The starting design is an 83-residue minibinder that lays its third and fourth helices against a largely helical face of a DUF309 domain-containing protein from Nitratifractor. All structures and outcomes described here are computed predictions, and none has been tested experimentally.

Target sequence: MPRENEDLDGALRAFCHCLSRGEFFEAHEVLEEAWHPLRRRNDPLASPVKGLINAAIAFEHLRRKRPKSRRVAAMAMEGYLKRIRREKRLDAAYELVESLRRSWEI

Starting design: MKKSEAENLTEEELKAYAAELIDEIEKQAAKDNVSPETARDFYIIYRAARKKGYIGSSQKEYRDAYLNIIPVMLAMEDEEDLD

Predicted structure:
């Protein structure tokens, strides 16, 4: 439902569900739709949420193993790292992203 | 293309323009040189199509084109203030 997709907490749960299943493109999609309203109202969470989206994009590039995938993934991962912010609502997502970083050695 | 223009396109017009952009992105990506204008136009079209239900996230050609615009989209974000 559109309203639930705009709910950040619901989007974060869906993001984590997608990450846990290796569905990285889907993870970025669900969180990006929640991110746009945050960006429009200049919410302080917009930046770290965009970071999480960038992490999912990095993993998707690695999963596809395309030429130059690691270079593009590194660019996206830097976008994640520079936006990390201490925020309890994001703890579960950060935990999963950091676990995946170890698995994908990025 | 403006966001408002994309939102006013018919399903057939939107899909036709998306197909043109997908072909162009594939050519530019092969040369490692996707232009910011092409990337922005595709992003706008992609979002409009998804919001209206004309395409799903599982459509391979749209997904592939989206991944091809990522390097230039990331560069444009780095040039903007990070909020």
């Amino acid at each position: 439902m559109p309203r639930e997709n705009e709910d950040l907490d619901g989007a974060l749960r869906a993001f984590c569900h997608c990450l846990s299943r290796g569905e990285f493109f889907e993870a970025h999609e669900v969180l990006e739709e929640a991110w746009h309203p945050l960006r429009r109202r200049n919410d302080p969470l917009a930046s770290p949420v965009k970071g999480l989206i960038n992490a999912a994009i990095a993993f998707e590039h690695l999963r596809r193993k395309r030429p130059k995938s690691r270079r593009v993934a590194a660019m996206a991962m830097e976008g994640y790292l520079k936006r990390i912010r201490r925020e309890k609502r994001l703890d579960a997502a950060y935990e999963l992203v950091e676990s995946l970083r170890r698995s994908w050695e990025i | 293309m403006k966001k408002s223009e994309a939102e006013n396109l018919t399903e057939e017009e939107l899909k036709a323009y998306a197909a043109e952009l997908i072909d162009e992105i594939e050519k530019q990506a092969a040369k490692d040189n996707v232009s910011p204008e092409t990337a922005r136009d595709f992003y706008i079209i992609y979002r409009a199509a998804r919001k209206k239900g004309y395409i799903g996230s599982s459509q391979k050609e749209y997904r592939d084109a989206y991944l091809n615009i990522i390097p230039v989209m990331l560069a444009m974000e780095d040039e903007e203030d990070l909020d």

From binder helix 3, Y43, Y46, R47 and R50 meet the target around E29, E32 and H36. Along helix 4, R63, Y66 and L67 gather around target F25, while I70, P71 and L74 cover target I57, V72, M75 and A76. In a binder loop, D32 pairs with target K68 and R71. Each variant is compared with the parent sequence, meaning the best design up to that point.

Think of L to F at position 67 as a large downgrade to predicted binding. This helix 4 leucine nestles among target F25, E60, H61 and R64. Phenylalanine touches the same residues, but hydrogen bonds from binder S57 to target E29 and from binder N68 to target R66 disappear. The larger ring may shift the binder in a way that new salt bridges elsewhere cannot offset.

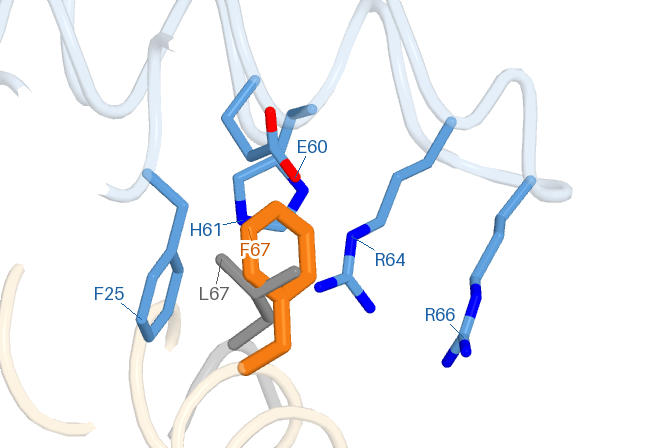
L to F at position 67, with the old side chain in gray, the new one in orange and target F25, E60, H61 and R64 in blue. Each close-up shows one of several predicted models, with close polar atoms joined by dashes; the text counts only contacts that most of the models share.

In models of the complex, the variant with L to R at position 67 binds less favorably than the parent sequence. Arginine forms a salt bridge with target E60, but gives up target F25 and H61 and brings its charge close to target R63 and R64. The ion pair probably does not repay the lost packing and added repulsion.

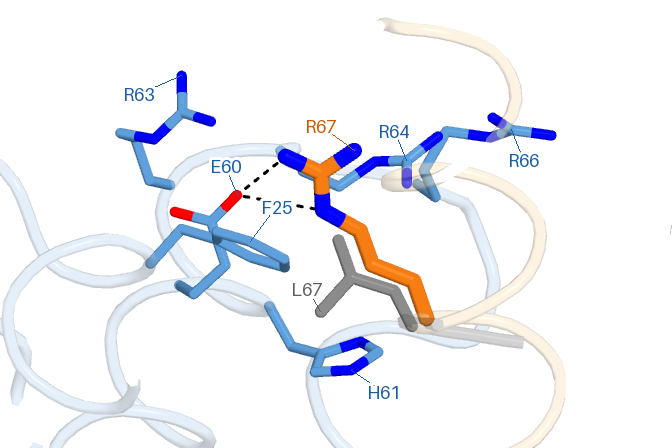
L to R at position 67, with target F25, E60, H61, R63 and R64.

Together, R to Y at position 63 and L to A at position 67 are predicted to reduce affinity greatly. In the parent sequence, binder R63 rests against target F25 and pairs with target E26, a helical turn from L67. The changes remove both that charge and most of the leucine side chain. The variant cannot be placed reliably on the target, and the loss cannot be assigned to either change alone.

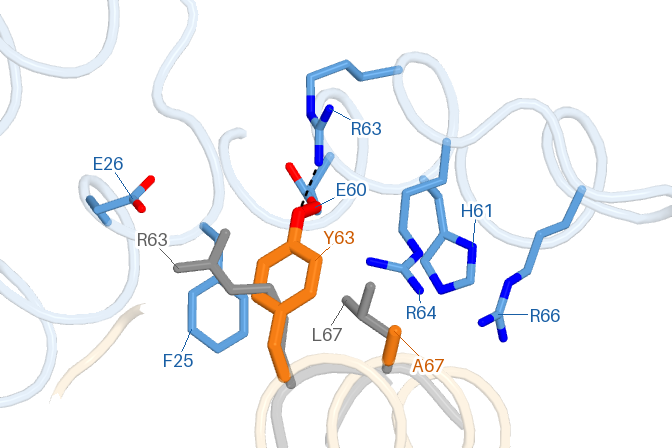
R to Y at position 63 and L to A at position 67, with target F25, E26, E60, H61 and R64.

For R to K at position 63, the model expects binding to hold. Lysine preserves both the contact with target F25 and the salt bridge to target E26, suggesting that either long, positive side chain can serve here. The parent sequence keeps its arginine.

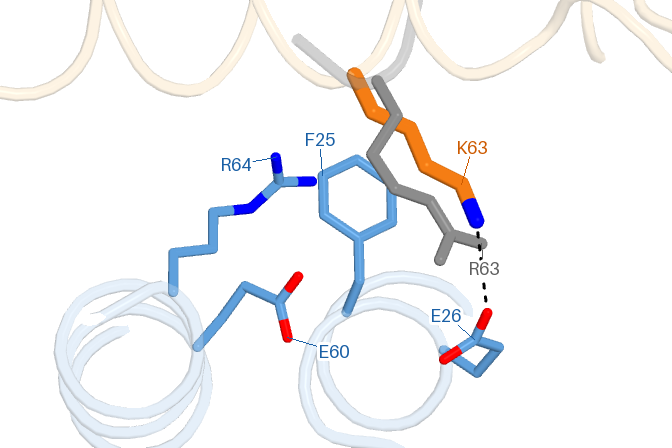
R to K at position 63, with target F25, E26, E60 and R64.

Changing D to L at position 32 makes the binder's predicted hold much looser. The loop aspartate pairs with target K68 and R71, which an uncharged leucine cannot do, and the model finds no dependable arrangement for the variant. These salt bridges may anchor an edge of the interface.

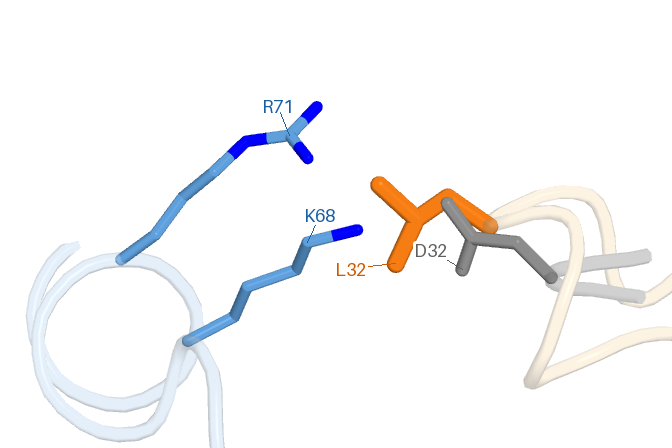
D to L at position 32, with target K68 and R71.

L to Q at position 67 amounts to a downgrade in predicted binding. Glutamine hydrogen-bonds to target E60 and still lies against target H61 and R64, but loses target F25. As with arginine, a polar link to E60 seems a poor exchange for the nonpolar fit of leucine.

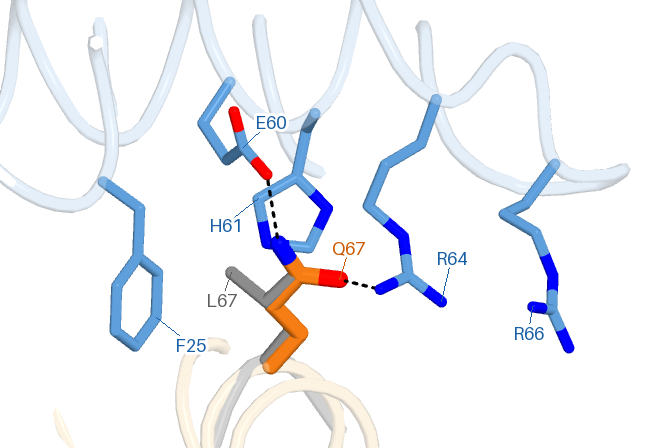
L to Q at position 67, with target F25, E60, H61 and R64.

In the modelled complex, the variant with V to P at position 72 binds more favorably than the parent sequence. Neither residue makes a lasting contact with the target from this helix 4 position, so contacts do not explain the gain. Proline restricts the backbone and, next to binder P71, might favor a useful local shape. The change is carried forward.

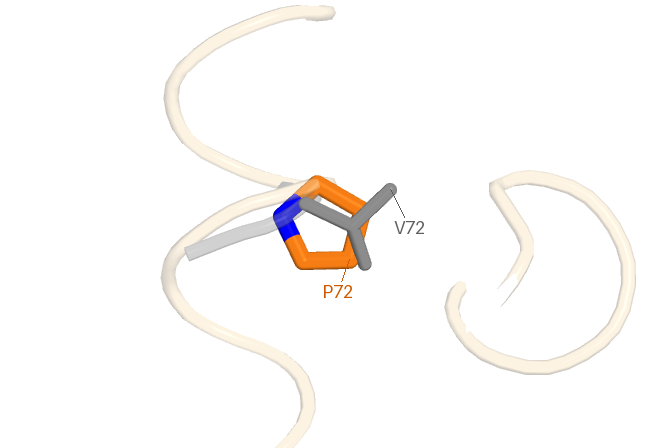
V to P at binder position 72, with no target residue near enough to be drawn.

R to L at position 63 is computed to be a strongly affinity-reducing change. Leucine could in principle cover target F25, but it cannot replace the salt bridge to target E26, and the variant's placement becomes uncertain. Given that lysine is tolerated, the positive charge probably matters here.

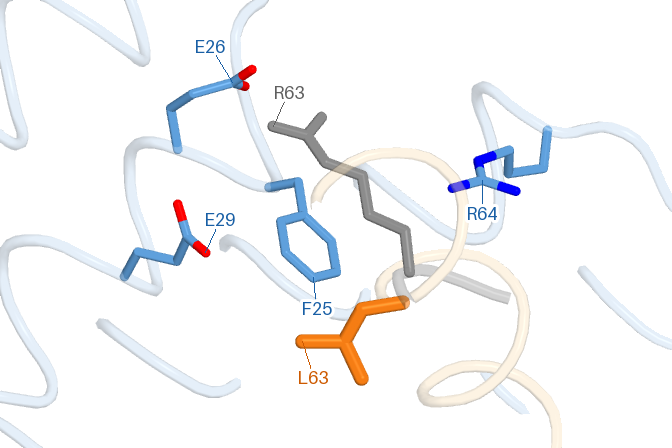
R to L at position 63, laid onto the pose of the parent sequence, with target F25, E26, E29 and R64.

For Y to L at position 66, binding is expected to fall sharply. The helix 4 tyrosine lies against target F25 and H28 and hydrogen-bonds to the histidine. Leucine retains only F25, apparently lacking the reach and the polar tip needed to engage H28.

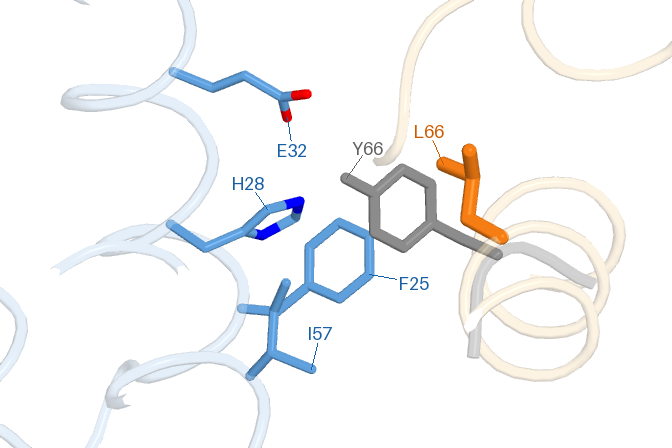
Y to L at position 66, with target F25, H28, E32 and I57.

Changing Q to N at position 59 and E to D at position 77 tightens the predicted hold on the target. Both side chains shorten by one carbon. Position 59, in a loop, has no persistent target contact before or after, while position 77, in helix 4, loses its packing and salt bridge with target K50. The contacts offer no clear reason for the gain, and neither change can be credited alone. Both enter the parent sequence.

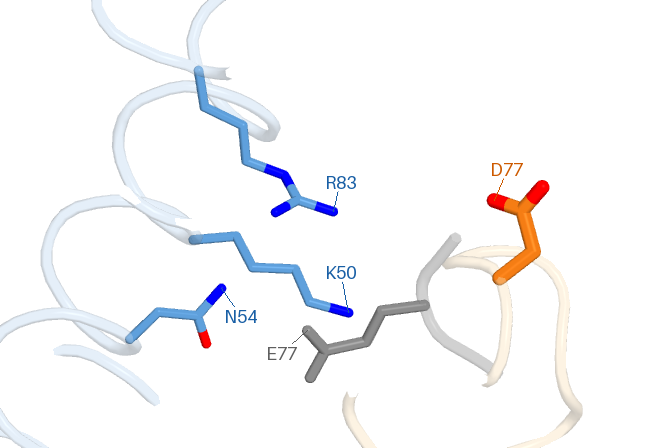
E to D at position 77, with target K50, N54 and R83.

Think of Y to E at position 66 as a severe downgrade to modelled binding. Glutamate removes the ring that meets target F25 and H28, and would put a negative charge near target E32. No reliable bound arrangement emerges, but this variant and the leucine one both suggest that the site favors tyrosine's ring and hydroxyl.

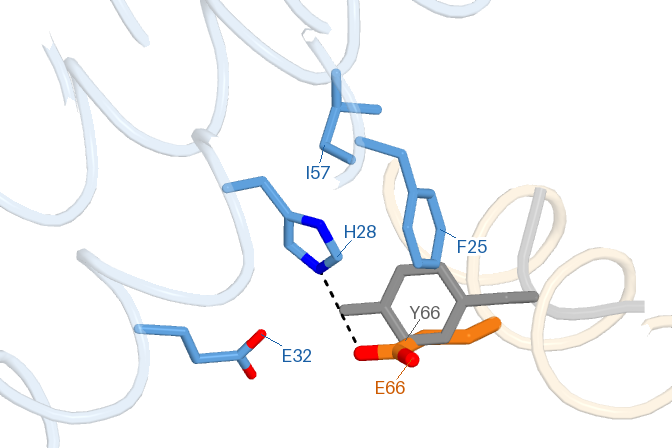
Y to E at position 66, with target F25, H28, E32 and I57.

In the computed complex, the variant with P to I at position 71 binds far less favorably than the parent sequence. Isoleucine touches target V72 and M75 just as proline does, although neighboring binder I70 loses its contact with target V72. So modest a difference hardly explains the drop, and proline may matter chiefly for how it shapes helix 4.

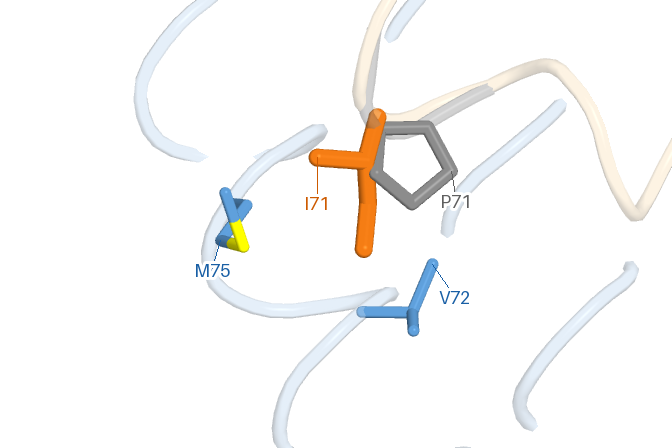
P to I at position 71, with target V72 and M75.

I to T at position 70 is predicted to enhance affinity. Threonine keeps the isoleucine's contacts with target I57 and V72, and adds packing and a hydrogen bond with target H61. The backbone hydrogen bond between binder L67 and that histidine is also gained. A small branched side chain with a hydroxyl seems to suit this boundary between nonpolar and polar surface, and T70 is carried forward.

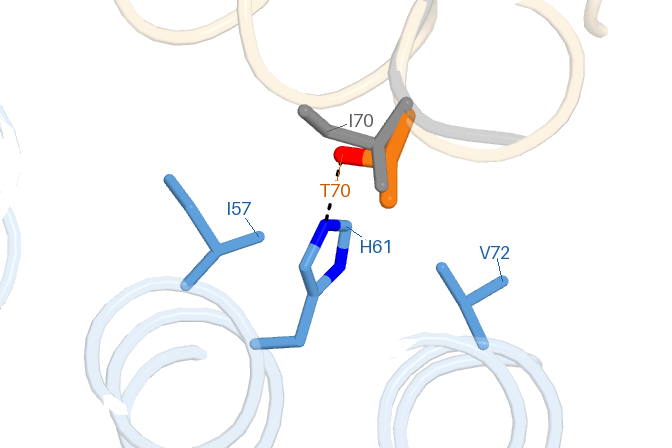
I to T at position 70, with target I57, H61 and V72.

For T to F at position 70, the model expects binding to fall steeply. Phenylalanine keeps target I57 but loses target V72 and H61, including the hydrogen bond. The ring is probably too bulky for a space that accepts threonine or isoleucine.

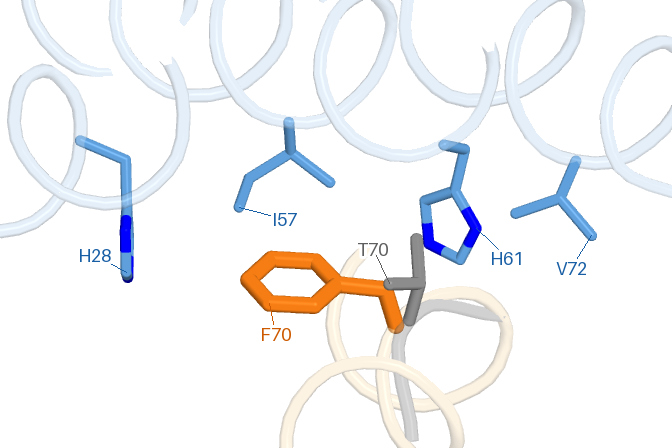
T to F at position 70, with target H28, I57, H61 and V72.

Changing A to V at position 30 leaves the predicted hold neither tighter nor looser. This helix 2 alanine has no stable contact with the target, and valine only grazes target K68, so the added bulk likely buries little surface. Alanine is retained.

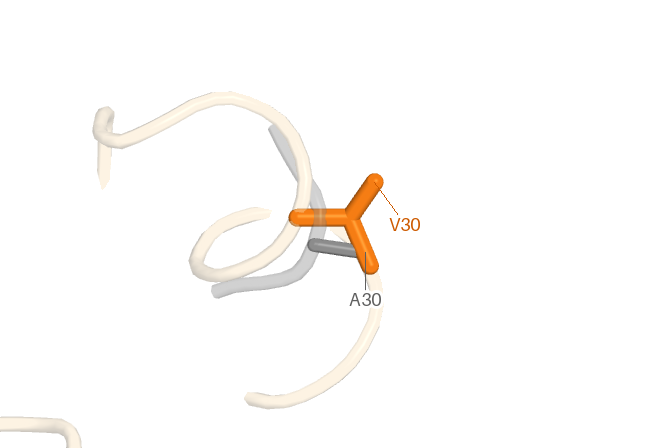
A to V at position 30, with no target residue near enough to be drawn.

L to E at position 67 combined with D to Q at position 77 is a large downgrade to predicted binding. E67 forms salt bridges with target R64 and R66, but loses target F25 and H61 and sits near the like charge of target E60. Q77 trades the salt bridge that D77 now makes with target R83 for contact with target K50 and a hydrogen bond to target N54. Binder R63 also switches from target E26 to E60. The other variants at position 67 make the loss of leucine a plausible cause, though the two changes are not separated.

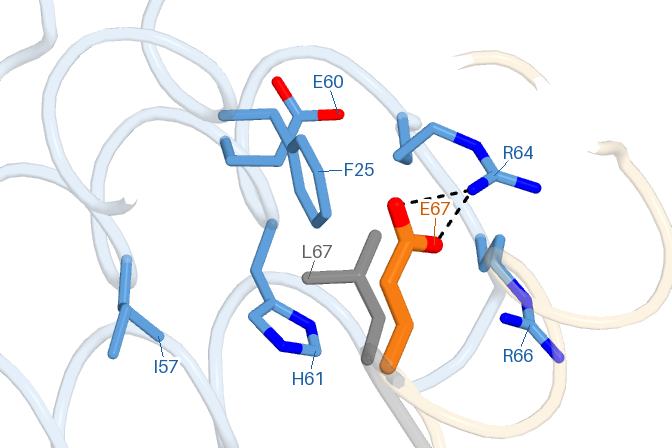
L to E at position 67, with target F25, E60, H61, R64 and R66.

In models of the complex, the variant with L to F at position 82 binds about as favorably as the parent sequence. From the binder's C-terminal tail, both residues lie against target W35 and H36, and phenylalanine also reaches target R39. This patch seems to accept either nonpolar side chain, and leucine stays.

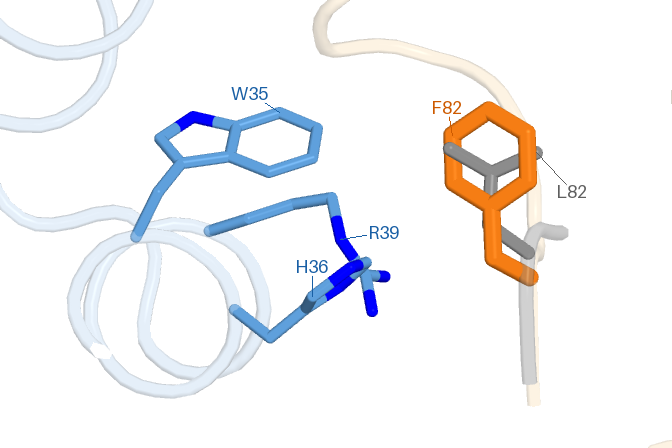
L to F at position 82, with target W35, H36 and R39.

The best design overall carries Q to N at position 59, I to T at position 70, V to P at position 72 and E to D at position 77. It is predicted to bind far better than the starting design, and its interface is modelled with confidence.

Final design: MKKSEAENLTEEELKAYAAELIDEIEKQAAKDNVSPETARDFYIIYRAARKKGYIGSSNKEYRDAYLNITPPMLAMDDEEDLD

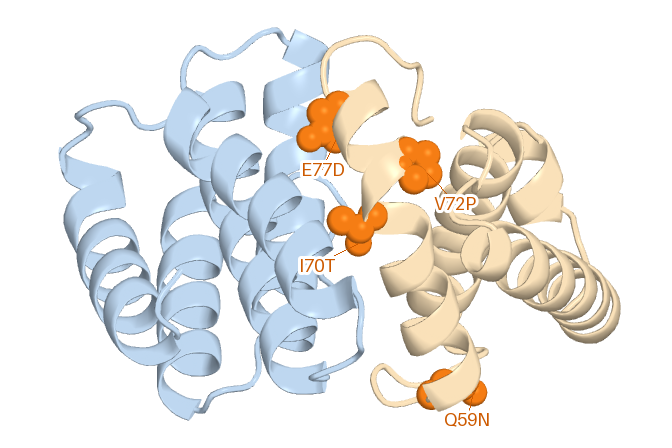
The final complex, with the target in pale blue, the binder in pale orange and side chains that differ from the start as orange spheres.

Against this target, the predictions favor a closely fitted helix 4. It needs a long positive side chain at position 63 for target E26 and F25, tyrosine at 66 for target F25 and H28, and leucine at 67 among target F25, E60, H61 and R64. Threonine at 70 links target H61 with I57 and V72, and proline is favored both at 71, against target V72 and M75, and at 72, possibly for backbone shape. Elsewhere, the predictions favor keeping aspartate at 32 opposite target K68 and R71. Binder N59 and D77 are supported only as a pair, positions 30 and 82 tolerate the larger residues tried, and the helix 3 contacts with target E29, E32 and H36 persist but are untested. The changes to avoid are phenylalanine at 67 or 70, polar or charged residues at 67, loss of charge at 32 or 63, and replacement of Y66 or P71.